User: The target is the C subunit of the ATP-dependent exoDNAse nuclease SbcCD from Helicobacter felis: MSKNDDLTQIQRDPQEGDLSSLTSTQGGQGQALEAQNSLKSQVLELFQDSEVQEAMFQWLLNLFKSRDTTLLTQVEKAEQEARRQYEQAQAQIQEQQTTLARLERDLLALQKTERENQAELAKAH

The starting design is a 64-residue minibinder: MSKSEEELAIRRQVIIAMWKIFIKDYKAIKKDAEENGPGSEEAIKKLDAEIEISKEMIEVLEAL

Here is the predicted structure of the unmutated complex.
């Protein structure tokens, strides 16, 4: 009796037709997603503008001032931490650039030494 | 790097932090409103909308 349910499951609809319908529907959703992503990219470009970021910062500051001045203390701490992290990252980049410059000089010196050694070996023979 | 690039990077991180502070503060207000009982549903709905907008702004800014 319960085994007849297996035959019913096998006799269901052909999946090929449903896949084509779903593919067409997903194609339409793909175009809507692409339009959303394009709008998101335009918004991201606006936020790179310093005037837009300043307007947003001032808007948030006014909200915080109207709510609770202790929130402004948290903002000040966040600014100090962001500046510290930026300075630390810049120092690390500068240190890496210094190391690369040293390695480049060492490589050129080794290449010169190898050319001189090859020239001396050629003279010995 | 130029000073303007440095100040933009710092300002963006501050704005992200401000949105995160905003969310934390509004979640606390929402919790208090939920404990007040009848008459709070409209306020809770507005707080939820503000929290969701703030999360979207953070996602946008962090993608930069």
């Amino acid at each position: 009796m319960s085994k007849n349910d297996d035959l019913t499951q096998i006799q269901r609809d052909p999946q090929e037709g449903d896949l084509s319908s779903l593919t067409s529907t997903q194609g339409g959703q793909g175009q809507a997603l692409e339009a959303q992503n394009s709008l998101k990219s335009q918004v991201l470009e606006l936020f790179q503008d310093s005037e837009v970021q300043e307007a947003m910062f001032q808007w948030l500051l006014n909200l915080f001032k109207s709510r609770d001045t202790t929130l402004l203390t948290q903002v000040e701490k966040a600014e100090q931490e962001a500046r510290r992290q930026y300075e630390q990252a810049q120092a690390q980049i500068q240190e890496q650039q210094t190391t690369l410059a040293r390695l480049e000089r060492d490589l050129l010196a080794l290449q010169k030494t190898e050319r001189e050694n090859q020239a001396e070996l050629a003279k010995a023979h | 790097m130029s000073k303007s690039e440095e100040e933009l990077a710092i300002r963006r991180q501050v704005i992200i932090a401000m949105w995160k502070i905003f969310i934390k503060d509004y979640k606390a207000i929402k919790k208090d409103a939920e404990e007040n009982g009848p008459g709070s549903e409209e306020a809770i709905k507005k707080l939820d909308a503000e929290i969701e907008i703030s999360k979207e702004m953070i996602e946008v800014l962090e993608a930069l």

Where do they meet?

Advisor: On a helical surface of the target. The binder's first helix covers a hydrophobic patch around target Phe57, Leu60 and Phe64, with salt bridges to target Glu54, Arg67 and Arg83. Its second helix and tail rest against target Leu44, Phe47 and Met56. All structures and binding effects discussed here are computed, with none measured.

User: The starting design is the current lead. In Ala17Gly/Leu61Val, binder Ala17 originally just grazes target Ala78, and Leu61 brushes target Phe47 and Met56. Is this design expected to bind less well?

Advisor: Yes, it is expected to bind less well, and the lead stays. No reliable bound arrangement emerges. Glycine may loosen the first helix and valine may shorten the second helix's reach, but their effects cannot be separated.

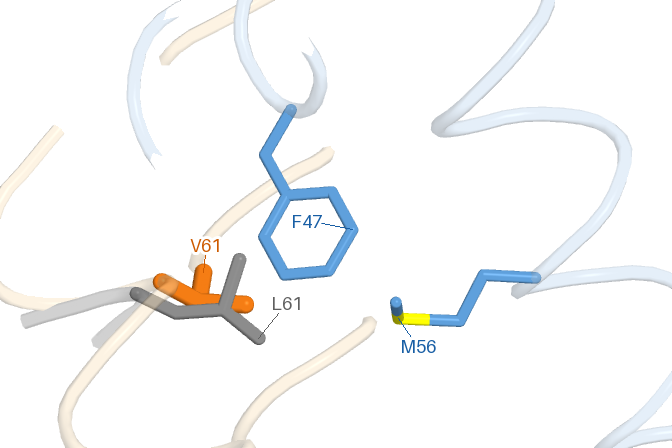
Leu61Val is overlaid on the earlier design's pose, with the old side chain gray, the new one orange, and target Phe47 and Met56 blue. In every panel, a dashed line is a polar contact in that particular model; the description keeps to bonds found in a majority of the models.

User: Consider Ile21Leu/Leu64Tyr. Binder Ile21 touches target Phe64 and Gln74, while Leu64, at the tail, meets target Leu44, Phe47 and Gln48. Does this raise, lower or preserve binding?

Advisor: It lowers predicted binding, so neither edit is kept. The binder's placement becomes uncertain. Either the altered branching at 21 or the bulky ring at 64 might fit poorly.

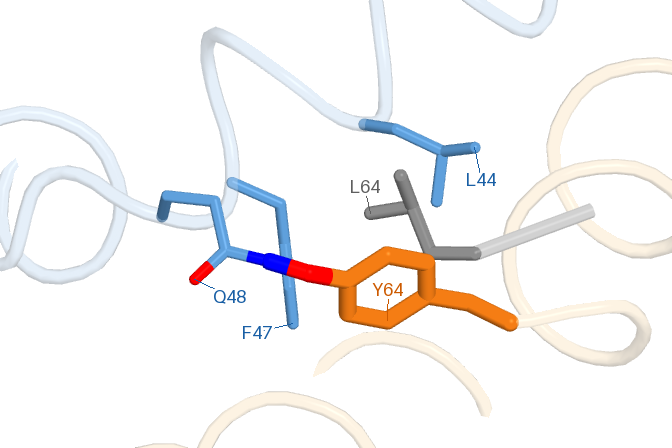
Leu64Tyr is shown with target Leu44, Phe47 and Gln48.

User: Real talk, is Phe22Leu bad news for binding? That first-helix phenylalanine leans on target Phe64.

Advisor: No, good news: predicted binding rises sharply, and this design becomes the current lead. Leu22 keeps target Phe64 and adds target Leu63. A smaller, branched hydrophobe probably settles against the pair more easily than a rigid ring.

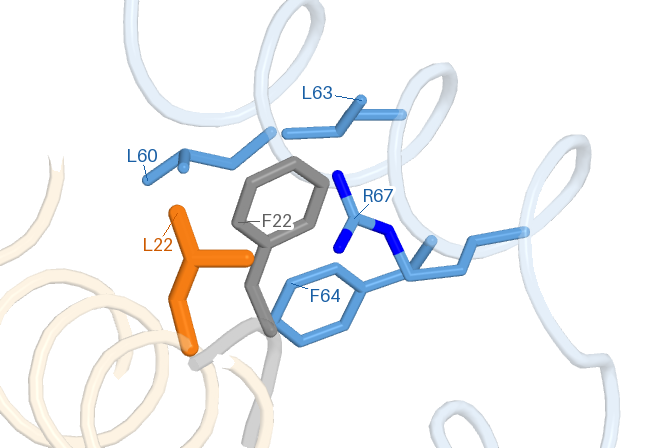
Phe22Leu is shown with target Leu60, Leu63, Phe64 and Arg67.

User: Leu64Gln replaces the tail leucine lying against target Leu44, Phe47 and Gln48. Would one expect it to bind less well than the current lead?

Advisor: No, comparable binding is expected, and the lead is unchanged. Gln64 touches only target Gln48, suggesting that the tail's hydrophobic contacts contribute little.

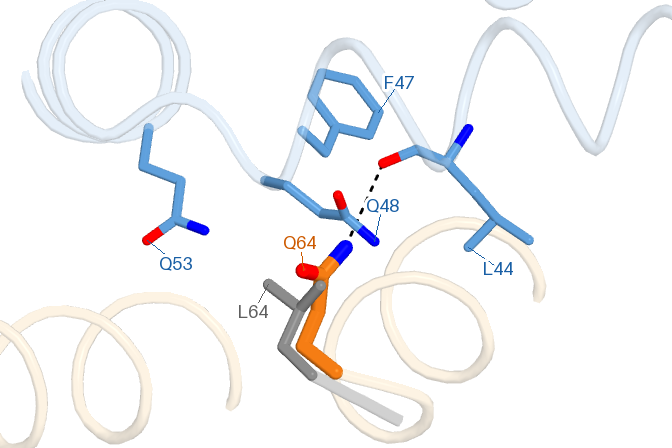
Leu64Gln appears beside target Leu44, Phe47, Gln48 and Gln53.

User: Leu64Asn puts a shorter amide in place of that same leucine. Indicate whether it raises, lowers or preserves binding.

Advisor: It preserves modelled binding, and Leu64 stays. Asn64 touches and hydrogen-bonds to target Gln48, while binder Val60 loses contact with target Val43. A hydrogen bond at the chain's end may gain little because water competes for it.

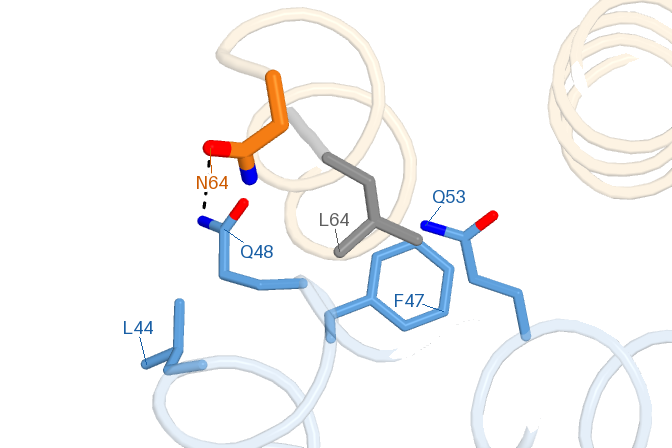
Leu64Asn appears beside target Leu44, Phe47, Gln48 and Gln53.

User: Is Ile29Glu/Glu56Phe bad news? Binder Ile29 hardly reaches target Arg67, and Glu56, on the binder's second helix, has no lasting target contact.

Advisor: No, good news: computed binding rises, and both edits join Leu22 in the current lead. Glu29 forms a salt bridge with target Arg67, and Phe56 lies against target Lys40 and Val43. Binder Glu59 also pairs with target Lys40 and binder Met57 picks up target Met56, though binder Val60 loses target Phe47. Both charge pairing and added hydrophobic coverage plausibly help, but neither edit can take the credit alone.

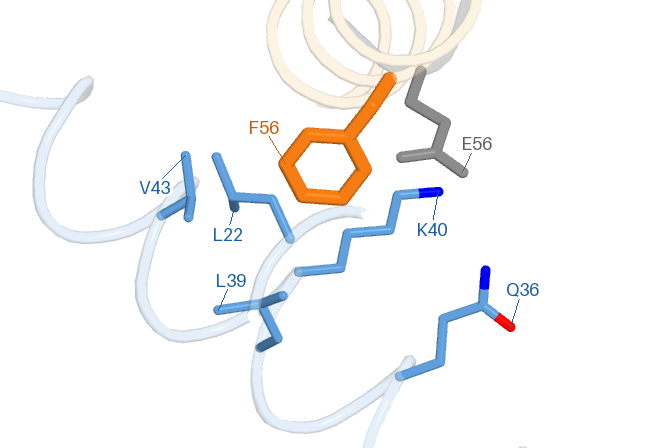
Glu56Phe is shown with target residues including Leu39, Lys40 and Val43.

User: Met57Tyr/Val60Leu enlarges two second-helix residues. Met57 contacts target Phe47 and Met56, and Val60 contacts target Val43 and Leu44. Would one anticipate a drop in predicted binding?

Advisor: No, similar binding is predicted, so the lead holds. Both positions keep their partners and Leu60 adds target Phe47, but binder Phe56 loses target Val43. The extra bulk seems to trade one contact for another.

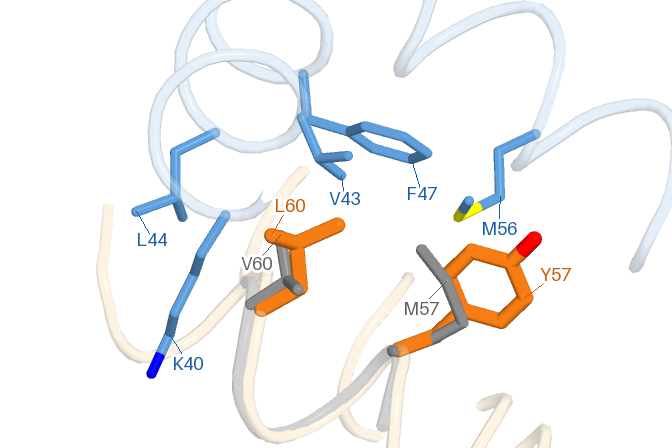
Met57Tyr/Val60Leu is shown with target Lys40, Val43, Leu44, Phe47 and Met56.

User: Take Arg12Tyr/Met18Phe. Binder Arg12 skims target Gln53, while Met18 nestles among target Phe57, Leu60, Leu61, Phe64 and Val75. Is binding raised, lowered or preserved?

Advisor: It is predicted to be greatly lowered, and the design is set aside. Phe18 has the same neighbours, and Tyr12 only grazes target Leu44 and Phe47. Binder Phe56, Met57 and Leu64 lose target Val43, Met56 and Phe47, respectively. A rigid ring in the methionine's pocket may shift the whole binder, although Tyr12 could also be responsible.

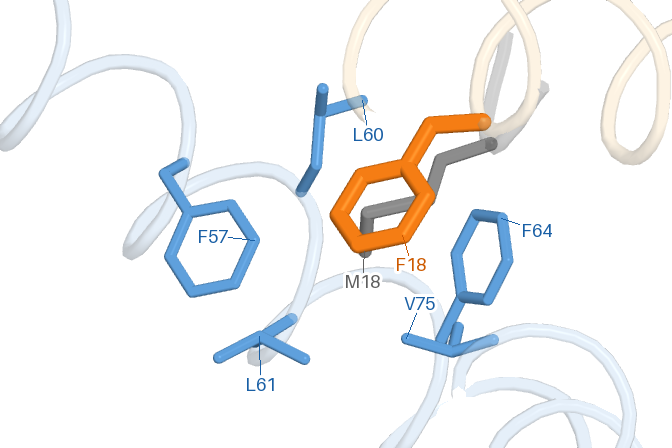
Met18Phe appears among target Phe57, Leu60, Leu61, Phe64 and Val75.

User: Plainly, is Ile10Arg bad news? This isoleucine, early in the binder's first helix, rests on target Arg83 and Tyr86.

Advisor: Yes, predicted binding suffers, so Ile10 remains. Arg10 touches both residues but brings a positive charge close to target Arg83, which loses its salt bridge with binder Glu7. Repulsion is the likely cause.

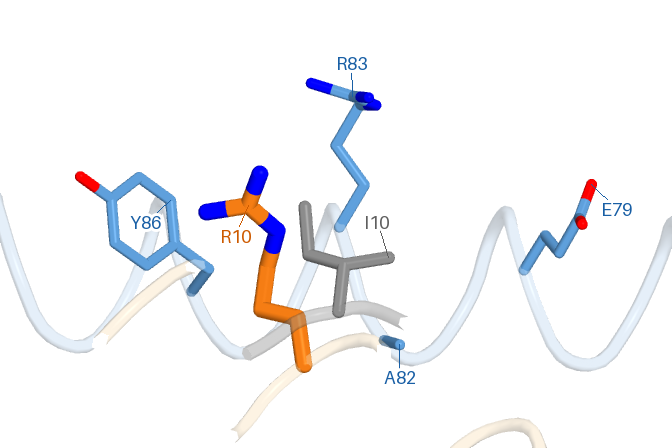
Ile10Arg is shown with target Glu79, Ala82, Arg83 and Tyr86.

User: Leu64Ser shrinks the tail residue that meets target Leu44, Phe47 and Gln48. Should one expect it to bind less well?

Advisor: No, binding is expected to be about the same, and the lead stands. Ser64 retains target Leu44, and binder Val60 gains target Lys40. As with the amides, the tail appears to tolerate a polar side chain.

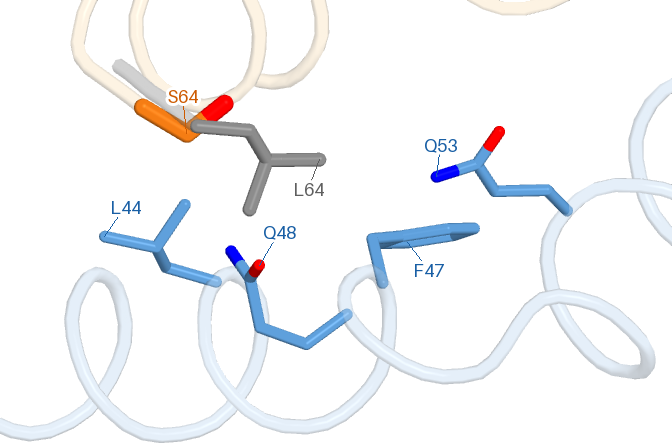
Leu64Ser appears beside target Leu44, Phe47, Gln48 and Gln53.

User: In Glu5Asp/Glu7Lys, binder Glu5 starts without a stable target partner, and Glu7 with a salt bridge to target Arg83. Does the pair raise, lower or preserve binding?

Advisor: It preserves computed binding and is not carried forward. Neither new residue holds a target contact, so that salt bridge looks dispensable. Its loss alone therefore probably does not explain Ile10Arg.

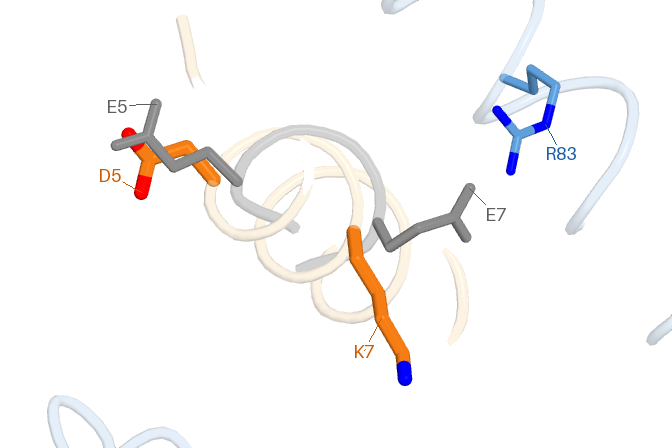
Glu5Asp/Glu7Lys is shown with target Arg83.

User: Real talk, is Met18Leu/Ile21Gly bad news? Met18 fills the pocket between target Phe57 and Phe64, and Ile21 meets target Phe64 and Gln74.

Advisor: Yes, binding suffers badly in the prediction, and the lead is retained. There is no dependable pose to inspect. Leucine may lack methionine's reach, while glycine removes a side chain and tends to destabilize helices. Either could matter.

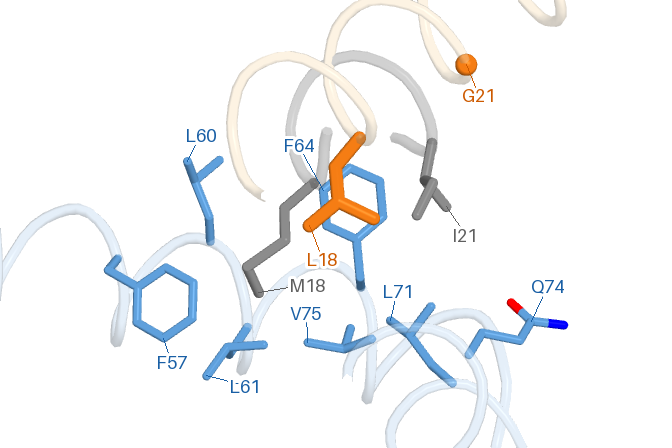
Met18Leu/Ile21Gly appears with target residues including Phe57, Leu60, Phe64 and Gln74.

User: Met18Ala/Glu29Trp replaces that pocket methionine and the glutamate paired with target Arg67. Is it predicted to bind less well than the current lead?

Advisor: Yes, it is predicted to bind far less well, and both edits are dropped. The bound position is unresolved. Alanine presumably leaves the pocket underfilled, and tryptophan cannot make the salt bridge, but their shares are unknown.

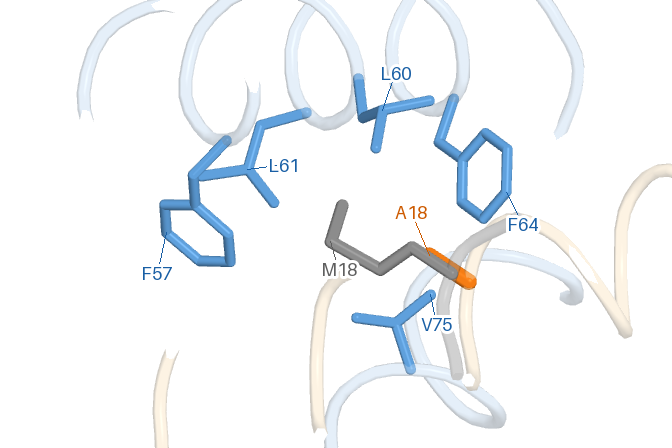
Met18Ala appears among target Phe57, Leu60, Leu61, Phe64 and Val75.

User: Indicate whether Arg11Gln/Trp19Tyr raises, lowers or preserves binding. Binder Arg11 pairs with target Glu54 and touches target Phe57, while Trp19 covers target Met56, Trp59 and Leu60.

Advisor: It preserves predicted binding, leaving the lead in place. Gln11 hydrogen-bonds to target Gln53 and Glu54 and still touches target Phe57, while Tyr19 keeps only target Leu60. Binder Leu8 gains a backbone hydrogen bond with target Gln53, and several hydrophobic contacts reshuffle. The new hydrogen bonds may offset the lost salt bridge and smaller ring.

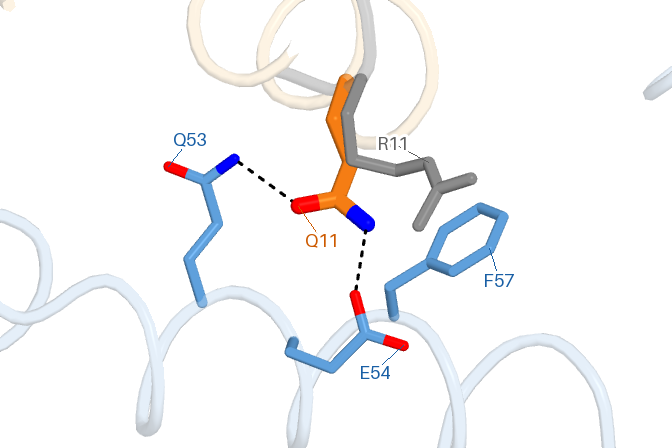
Arg11Gln is shown with target Gln53, Glu54 and Phe57.

User: Is Ile21Gly/Leu22Phe bad news for binding? Binder Ile21 contacts target Phe64 and Gln74, and binder Leu22 contacts target Leu63 and Phe64.

Advisor: Yes, modelled binding falls steeply, with no trustworthy placement, so the lead stays. This reverses the favorable Phe22Leu edit, and glycine probably compounds that by uncovering part of target Phe64.

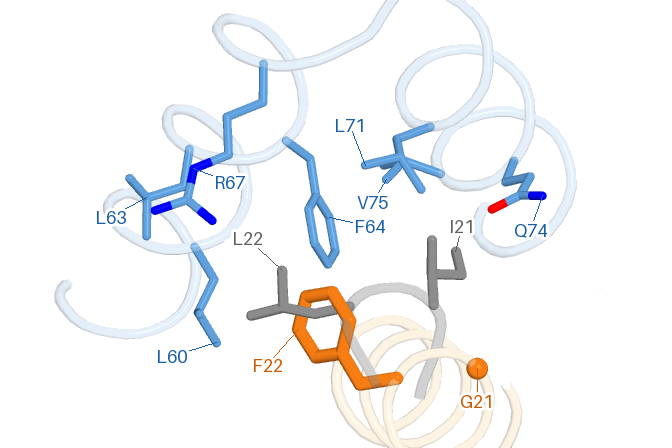
Ile21Gly/Leu22Phe appears with target residues including Leu63, Phe64 and Gln74.

User: Met18Tyr/Ile53Val changes the pocket methionine and a second-helix isoleucine with no persistent target contact. Is binding expected to weaken?

Advisor: Yes, it is expected to weaken greatly, and neither edit is adopted. The complex is too uncertain for contacts to explain why. Tyrosine's ring and hydroxyl may suit the hydrophobic pocket poorly, though Val53 could affect the binder's own fold.

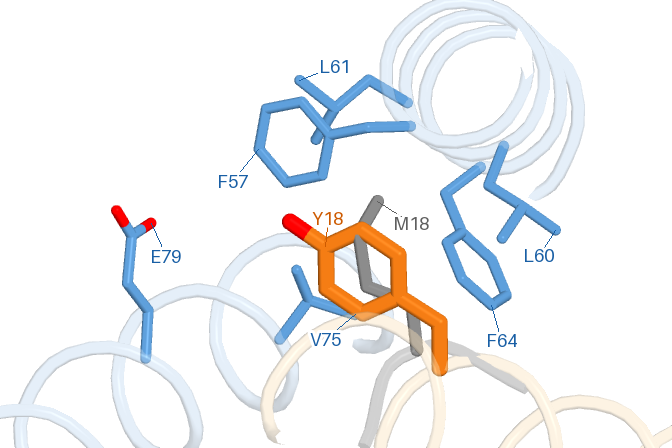
Met18Tyr appears among target Phe57, Leu60, Leu61, Phe64, Val75 and Glu79.

User: With Ile10Arg/Glu59Lys, binder Ile10 starts against target Arg83 and Tyr86, and Glu59 is paired with target Lys40. Does this raise, lower or preserve binding?

Advisor: It lowers predicted binding, and the lead is unchanged. Arg10 keeps both neighbours but again puts like charge near target Arg83, whose bridge to binder Glu7 disappears. Lys59 finds no steady partner. Since Ile10Arg is unfavorable alone, any cost of Lys59 is unclear.

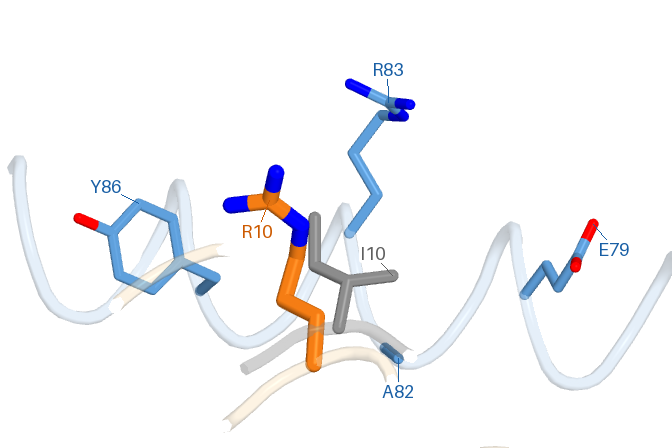
Ile10Arg appears beside target Glu79, Ala82, Arg83 and Tyr86.

User: Which design comes out best overall?

Advisor: The one carrying Phe22Leu/Ile29Glu/Glu56Phe, which has a confidently modelled interface and is predicted to bind far better than the start. Its sequence is: MSKSEEELAIRRQVIIAMWKILIKDYKAEKKDAEENGPGSEEAIKKLDAEIEISKFMIEVLEAL

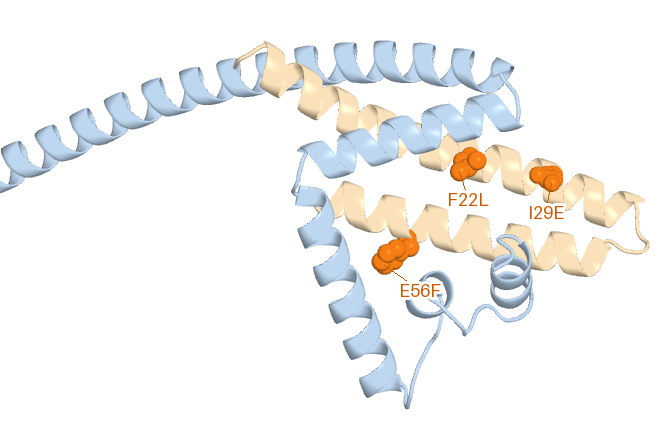
The whole final complex shows the target in pale blue and the binder in pale orange, with side chains that differ from the start as orange spheres.

User: What does this target want from a binder?

Advisor: The predictions favor a closely fitted hydrophobic centre on the first helix: flexible Met18 in the pocket, Ile21 against target Phe64, and leucine over phenylalanine at 22. The evidence is cleanest at 22, since 18 and 21 change only alongside other edits.

Around that centre, they favor uncharged Ile10 beside target Arg83 and Tyr86, and the combination of acidic Glu29 facing target Arg67 with aromatic Phe56 against target Lys40 and Val43. Binder position 64 accepts small or medium polar residues, and the paired edits at 5 and 7, 11 and 19, and 57 and 60 are tolerated.

They argue against arginine at 10 and, more tentatively, against glycine within the first helix or a ring or shorter side chain in place of Met18.